User: The target is bacterial 50S ribosomal protein L17, part of the ribosome's large subunit.

Target sequence: MRHRKKRHLRGGRDRRRHELRALVTALVLYEKIETTAARARLARAKAERLITRAKKLDLAARRAILRDLPRQATRKIFEVLAPRYQTRPGGYVRIAHAGHFKDGTKKVLLELIQ

Starting nanobody: QVQLQESGGGLVQAGGSLRLSCTASGRTFNKYVMGWFRQAPGKEREFVATVRPVFGSTDYADSVKGRFTISRDNAKNTVYLQMNSLKPEDTAVYYCAAVRVYRANRRGNFDYWGQGTQVTVSS

The two are predicted to dock like this:
């Protein structure tokens, strides 16, 4: 039997969600960013889901993505990225090794495919 | 796949205003960039304005910027062109046009066209 007060701190998940939102926003706006491998995999998964959803070009998708991303990034998803990837079934984001940060953590390049 | 019908053209005095409407038939209006073009006698058809779906970003020809406003009403499958401060040079046949969003990368690459509506601006 488990009694969990702090196994999944709400601040931790909310903070992590906010950080992921910021990372996906940066990826959408700048199309090429550096981050850790773990964060890159999460951001890729989220960005690809959002782009695929936006390809439907409906108001429900707009509302849903605006819950996750700021208006400027959401507009770019609908007006630039969704058209770019209309004929591509998935795989809009790549991850490549880019050395290490000063603390030794692996650095990767997270990039939208052109 | 989409059929377009313009209305609202007519005769108007210089300085006046006119509102054009274009109704699109069929499903998936939200998948199209809508636009207005015009053609005066003896001239090539020229771009006037576009409006994209979903976020509604617009683009205008320099010659009409500040005087014309394009808008769309997805509930009515209709795009509008509000034309203010009209000049005799605005006299033309106005065409409604549509292109699928994923093909919309230039002002002049539209696939579907209406029949046109005449706008005449008198001195």
């Amino acid at each position: 039997m488990r009694h969990r007060k702090k196994r999944h701190l709400r601040g931790g998940r909310d903070r992590r969600r906010h950080e992921l939102r910021a990372l996906v926003t940066a990826l959408v706006l700048y199309e090429k960013i550096e981050t850790t491998a773990a964060r890159a995999r999460l951001a890729r998964a989220k960005a690809e889901r959002l782009i695929t959803r936006a390809k439907k070009l409906d108001l429900a998708a707009r509302r849903a993505i605006l819950r996750d991303l700021p208006r400027q990034a959401t507009r770019k998803i609908f007006e630039v990225l969704a058209p770019r990837y209309q004929t591509r079934p998935g795989g809009y984001v790549r991850i490549a090794h880019a050395g290490h940060f000063k603390d030794g953590t692996k650095k990767v390049l997270l990039e939208l495919i052109q | 796949q989409v059929q377009l019908q313009e209305s609202g053209g007519g005769l108007v005095q210089a300085g006046g205003s006119l509102r054009l409407s274009c109704t699109a038939s069929g499903r998936t209006f939200n998948k199209y960039v809508m636009g207005w073009f015009r053609q005066a006698p003896g001239k090539e058809r020229e771009f006037v304005a576009t409006v994209r779906p979903v976020f509604g970003s617009t683009d205008y020809a320099d010659s009409v910027k500040g005087r014309f406003t394009i808008s769309r009403d997805n509930a009515k499958n209709t795009v509008y062109l509000q034309m203010n401060s009209l000049k005799p040079e605005d006299t033309a046949v106005y065409y409604c046009a549509a292109v699928r969003v994923y093909r919309a990368n230039r002002r002049g690459n539209f696939d579907y066209w209406g029949q046109g509506t005449q706008v005449t601006v008198s001195s």

What is the site like?

Advisor: It is mostly helical. The target's Leu57, Leu59, Phe78 and Pro83 offer nonpolar surface, near basic Arg62, Arg71 and Arg75 and acidic Glu79. All structures and binding effects here come from computation, not measurement.

User: How does the nanobody sit there?

Advisor: Numbering runs sequentially along each chain. In the nanobody's CDR2, Val54 rests against target Leu57, Arg62 and Phe78, its backbone hydrogen-bonding to Arg62. Phe55 lies among target Arg62, Arg71, Thr74, Arg75, Phe78 and Glu79, while nanobody Arg52 and Ser57 hydrogen-bond to Glu79. CDR1's Asn30 bonds to the backbone of target Leu57. In CDR3, Val101 touches target Leu57 and Pro83, and Tyr102 touches Pro83 and Gln86.

User: With that design as the current lead, what does V54Y/F55Y do?

Advisor: Computed binding goes down sharply, and the mutant has no reliable pose. Both edits enlarge CDR2 side chains already pressed against target Arg62 and Phe78, so crowding is plausible, though neither can be blamed individually.

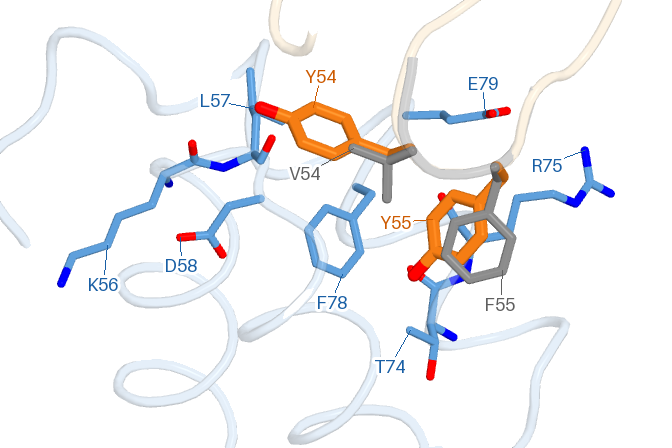
V54Y/F55Y overlaid on the earlier pose near target Leu57, Phe78 and Glu79, with old side chains gray, new ones orange and target residues blue. The close-ups each come from a single predicted structure, whose polar contacts are dashed; the text follows the consensus of the predictions, so the two can differ.

User: What about G56R?

Advisor: Computed binding stays about level, so the current lead stands. Glycine at this CDR2 position only grazes target Glu79, as does arginine, whose added charge finds no salt bridge.

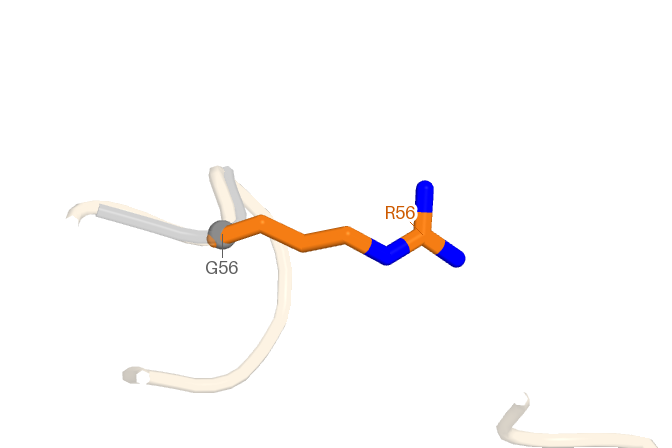
G56R, with no target residue close enough to be drawn.

User: And V101L?

Advisor: It is a poorer predicted binder. Leucine touches the same target residues as valine, Leu57 and Pro83, so the contacts don't explain the decline.

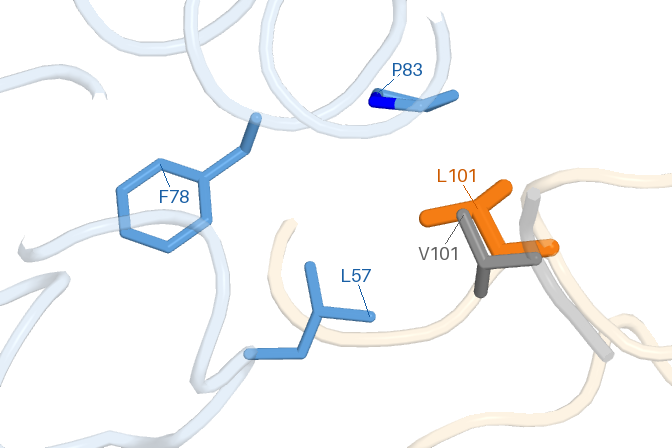
V101L beside target Leu57, Phe78 and Pro83.

User: How does R52D/F55V/Y102K fare?

Advisor: It underperforms badly in silico, with no dependable placement. Aspartate would bring negative charge toward target Glu79, valine shrinks a broadly contacting side chain, and lysine removes the ring against target Pro83. Any of these could contribute.

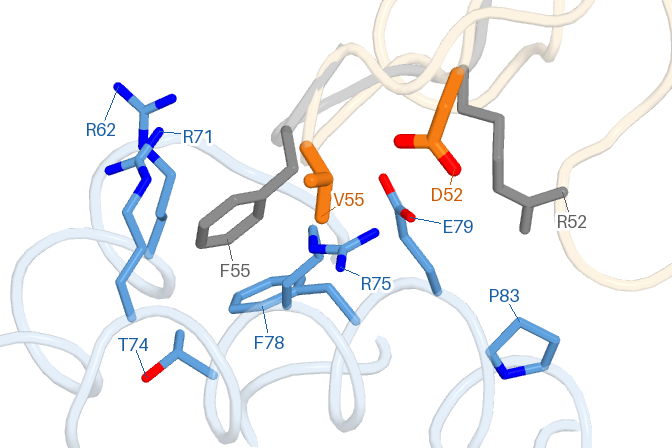
R52D and F55V overlaid on the earlier pose near target Arg62, Arg75 and Glu79.

User: What happens with S57A/V101K/Y102H?

Advisor: This mutant is a much poorer predicted binder, and its pose is uncertain. Alanine lacks the hydroxyl that bonds to target Glu79, while the CDR3 edits put more polar groups by target Leu57 and Pro83. Their effects can't be separated.

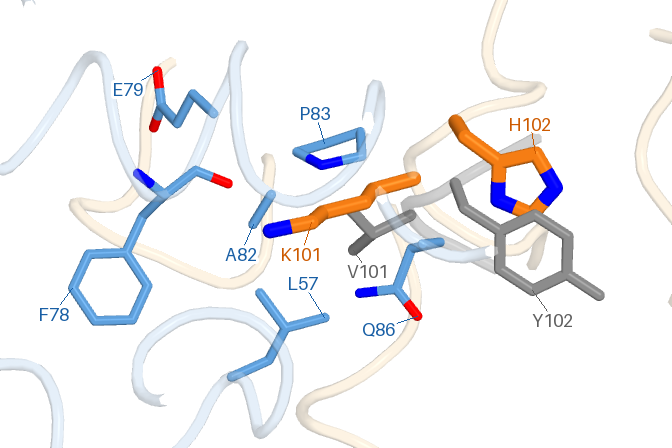
V101K and Y102H overlaid on the earlier pose near target Leu57, Pro83 and Gln86.

User: What does F55W do?

Advisor: Computed binding goes up, and this becomes the current lead. Tryptophan gives up target Phe78 but reaches Leu66, keeping the other contacts. Its broader ring may suit the long stems of the surrounding arginines. Elsewhere, nanobody Lys31 now touches target Leu57, Val54 reaches target Asp58, and Gly56's backbone bonds to target Glu79.

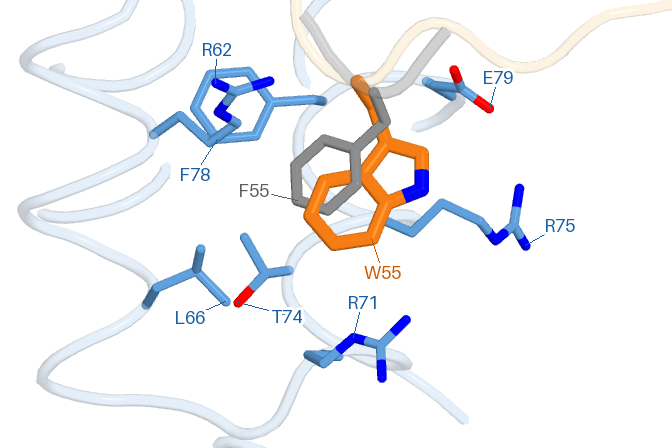
F55W among target Arg62, Leu66, Arg71 and Arg75.

User: And N30L on that background?

Advisor: It performs about the same in silico and isn't kept. Leucine trades asparagine's bond to the target Leu57 backbone for nonpolar contact with target Leu59. Nanobody Val54 loses target Asp58, and Val101 loses target Pro83, so gains and losses may cancel.

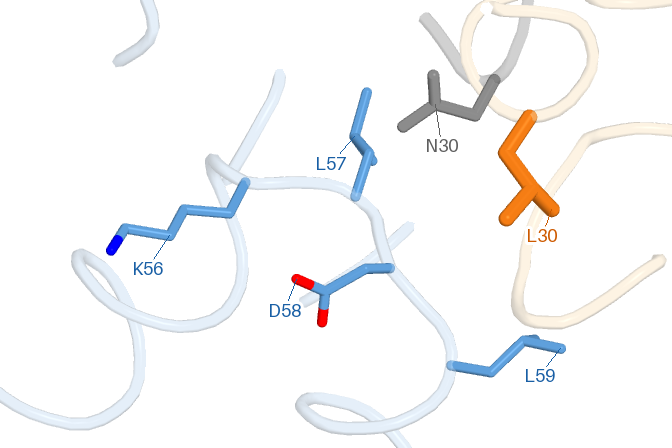
N30L near target Leu57, Asp58 and Leu59.

User: What about N30S/R52M/W55F?

Advisor: Computed binding goes down steeply. Serine makes no lasting contact in place of asparagine's hydrogen bond. Methionine still touches target Glu79 but cannot donate arginine's bond to its backbone, and phenylalanine falls short of target Leu66. The losses may add up.

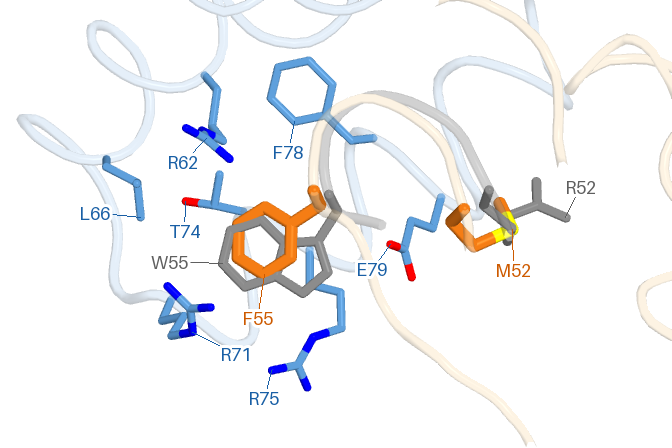
R52M and W55F near target Leu66, Arg75 and Glu79.

User: How about R52H/S57H/Y102L?

Advisor: The result is a far poorer predicted binder with no trustworthy pose. Histidines replace both side chains that bond to target Glu79, perhaps with unsuitable geometry, and leucine replaces the ring against target Gln86.

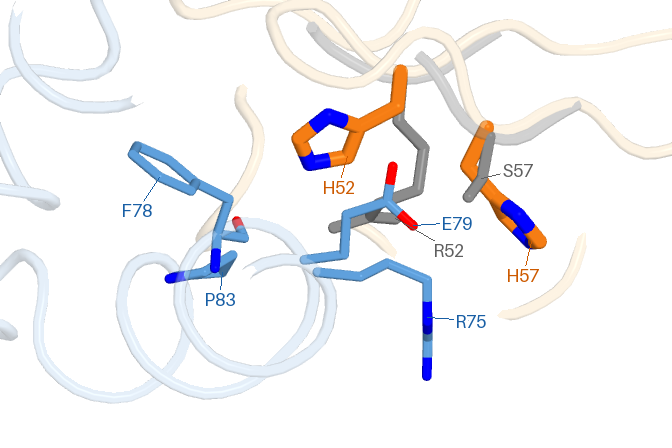
R52H and S57H overlaid on the earlier pose near target Arg75 and Glu79.

User: What comes of G56D/S57L?

Advisor: It underperforms heavily in silico and doesn't settle into a clear pose. In the current lead, both positions hydrogen-bond to target Glu79. Aspartate may repel that carboxylate, and leucine adds bulk while removing serine's hydroxyl.

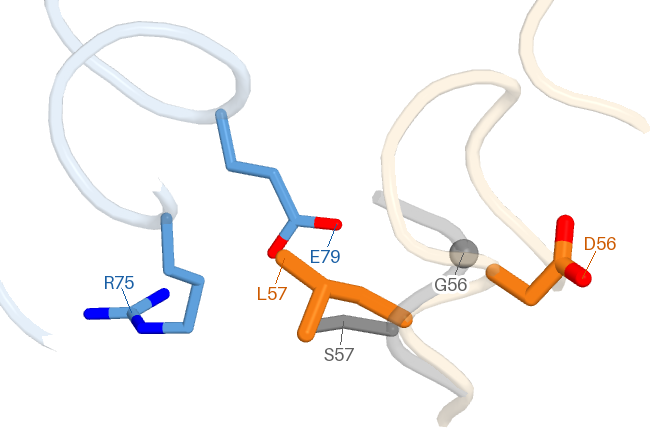
G56D/S57L overlaid on the earlier pose near target Arg75 and Glu79.

User: And V54L?

Advisor: Computed binding goes down a long way, leaving no reliable pose. Valine fits against target Leu57, Asp58, Arg62 and Phe78. Leucine is also nonpolar but longer and differently branched, which suggests a tight space, consistent with the earlier mutant carrying tyrosine here.

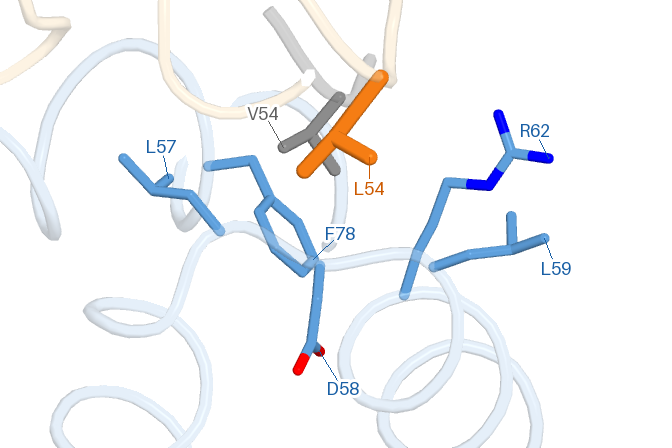
V54L beside target Leu57, Arg62 and Phe78.

User: What does N30R/W55Y/Y102F give?

Advisor: It gives a much poorer predicted binder, with uncertain placement. Arginine adds positive charge facing a basic target, tyrosine replaces the ring that reaches target Leu66, and phenylalanine drops a hydroxyl near target Gln86. No single cause stands out.

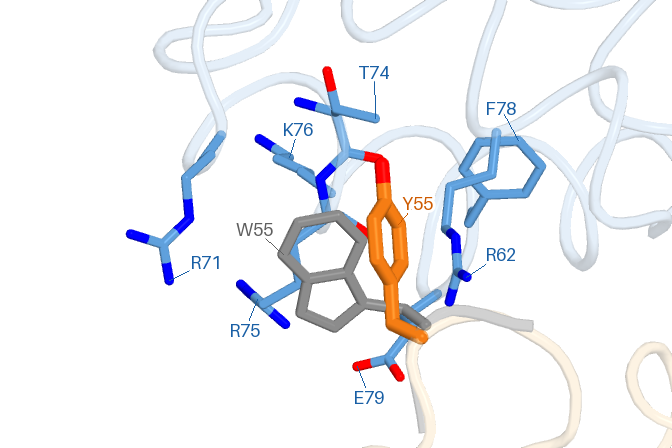
W55Y overlaid on the earlier pose among target Arg62, Arg71 and Arg75.

User: What about W55F/R103K?

Advisor: This one underperforms in silico. Phenylalanine loses target Leu66, and the contacts from nanobody Val54 to target Asp58 and Gly56 to target Glu79 disappear. CDR3 position 103 makes no consistent contact either way, so undoing F55W is the likelier cause.

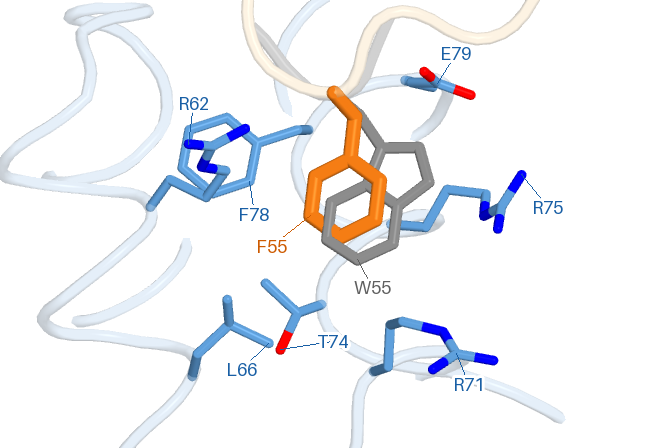
W55F near target Arg62, Leu66 and Phe78.

User: How does R52Y/S57G/V101P do?

Advisor: Computed binding goes down greatly, and no convincing pose emerges. Again, both side chains that bond to target Glu79 are replaced. Proline may also reshape CDR3 where valine touches target Pro83.

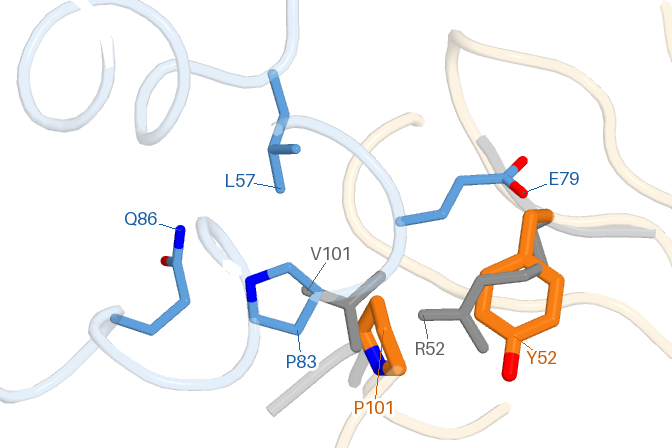
R52Y and V101P overlaid on the earlier pose near target Glu79 and Pro83.

User: And N30L/W55M/R100Y?

Advisor: It outperforms the current lead in silico and takes its place. Flexible methionine loses target Leu66 but regains Phe78. Leucine only brushes target Leu57, and CDR3 position 100 has no steady contact before or after. Nanobody Tyr102 gains target Leu57, Ala82 and a bond to the Lys55 backbone. That may offset the loss of Arg52's and Gly56's bonds to target Glu79 and Val54's contact with target Asp58. N30L was neutral alone, but no edit can take the credit.

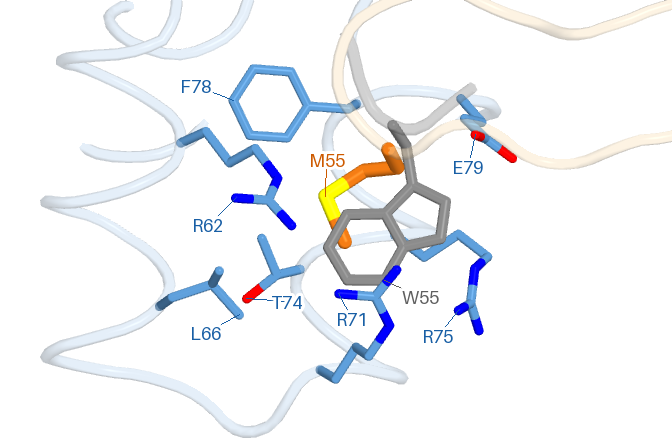
W55M among target Arg62, Arg75, Phe78 and Glu79.

User: From there, what does L30N/R52L do?

Advisor: The mutant is a far poorer predicted binder, without a dependable pose. Leucine removes the nanobody's positive charge beside target Glu79. Since asparagine and leucine were about equal at position 30 earlier, R52L is the stronger suspect, though it isn't isolated.

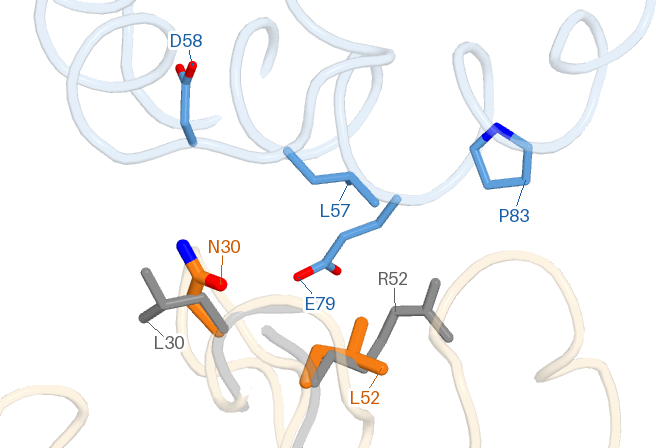
L30N/R52L overlaid on the earlier pose near target Leu57 and Glu79.

User: What about S57D?

Advisor: Computed binding goes down markedly. In the current lead, serine hydrogen-bonds to both target Arg75 and Glu79. Aspartate forms a salt bridge with Arg75 but sits close to the like-charged Glu79. Nanobody Arg52 gains a salt bridge to Glu79, while Met55 loses that residue and Tyr102 loses its bond to target Lys55. Repulsion and lost contacts seem to outweigh the new charge pairs.

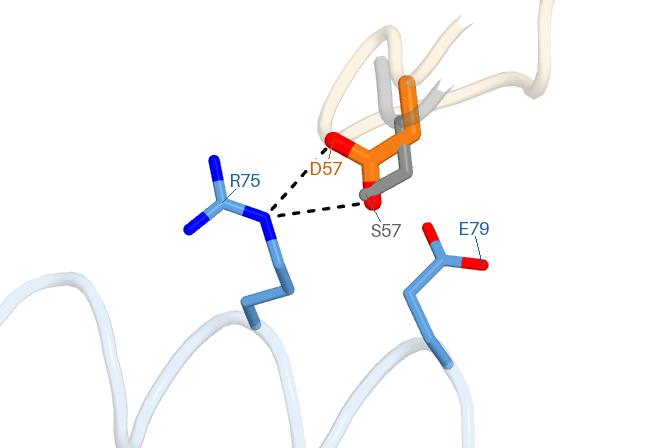
S57D beside target Arg75 and Glu79.

User: And S57N?

Advisor: It underperforms severely in silico, with no reliable pose. Asparagine is neutral, so charge can't be the whole story here. Serine's small hydroxyl, able to donate and accept hydrogen bonds, probably fits between target Arg75 and Glu79 in a way larger groups don't.

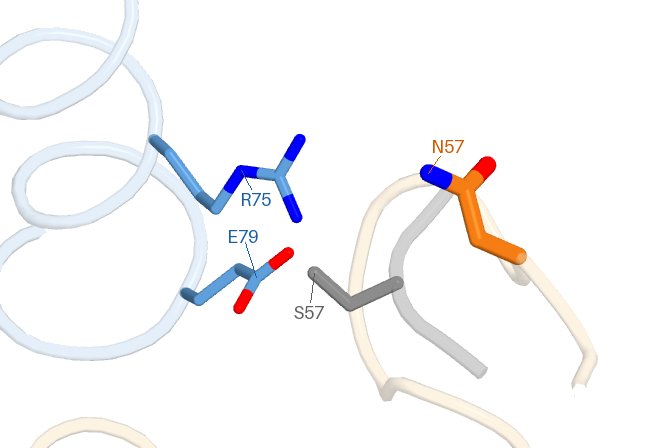
S57N beside target Arg75 and Glu79.

User: What does P53L/Y102W do?

Advisor: It is a better predicted binder and becomes the current lead. In CDR2, proline only skims target Glu79, and leucine makes no lasting contact. Tryptophan keeps target Leu57, Pro83 and Gln86 but gives up Ala82 and the Lys55 bond. Nanobody Leu30 gains target Leu59 and Val101 regains target Pro83, although framework Arg72 now approaches the like-charged target Arg62. Improved nonpolar packing may explain the gain, but either edit could be responsible.

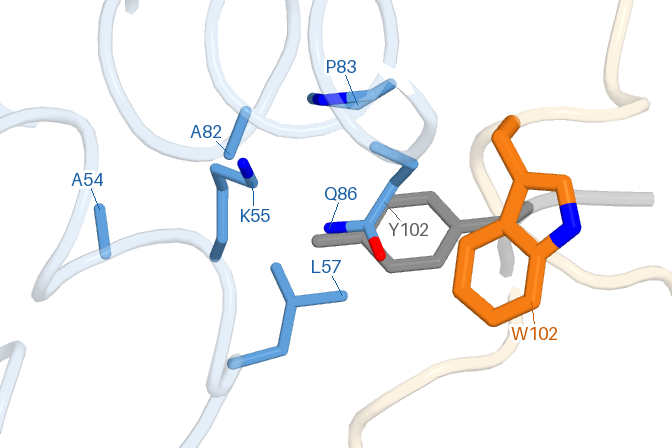
Y102W against target Leu57, Pro83 and Gln86.

User: Which design is best overall?

Advisor: That mutant, which carries N30L/P53L/F55M/R100Y/Y102W relative to the start. It is a far better predicted binder than the starting nanobody, and its interface is modelled with confidence.

Final sequence: QVQLQESGGGLVQAGGSLRLSCTASGRTFLKYVMGWFRQAPGKEREFVATVRLVMGSTDYADSVKGRFTISRDNAKNTVYLQMNSLKPEDTAVYYCAAVYVWRANRRGNFDYWGQGTQVTVSS

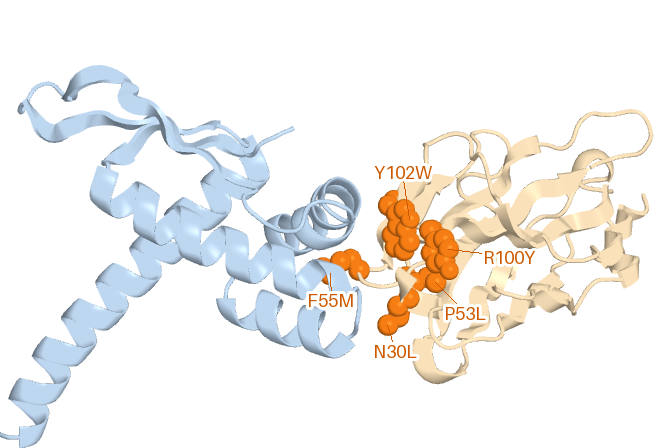
The final complex, with the target pale blue, the nanobody pale orange and side chains that differ from the start as orange spheres.

User: So what does this target want from a binder?

Advisor: The predictions favor a close-fitting CDR2 flanked by nonpolar contacts. At nanobody position 54, they favor compact valine against target Leu57, Arg62 and Phe78. Position 55 suits a sizeable hydrophobic side chain among the target's arginines: tryptophan beats phenylalanine, and methionine serves in the best design. Position 57 needs serine's small hydroxyl between target Arg75 and Glu79. Arg52 looks worth keeping beside Glu79, though it is only ever replaced alongside other edits.

Over target Leu57, Pro83 and Gln86, the predictions favor valine at nanobody position 101 and a large aromatic, tyrosine or tryptophan, at 102. Position 30 accepts asparagine or leucine. They argue against extra bulk at 54 or 101, larger polar groups at 57, and negative charge beside target Glu79, even when it brings a salt bridge.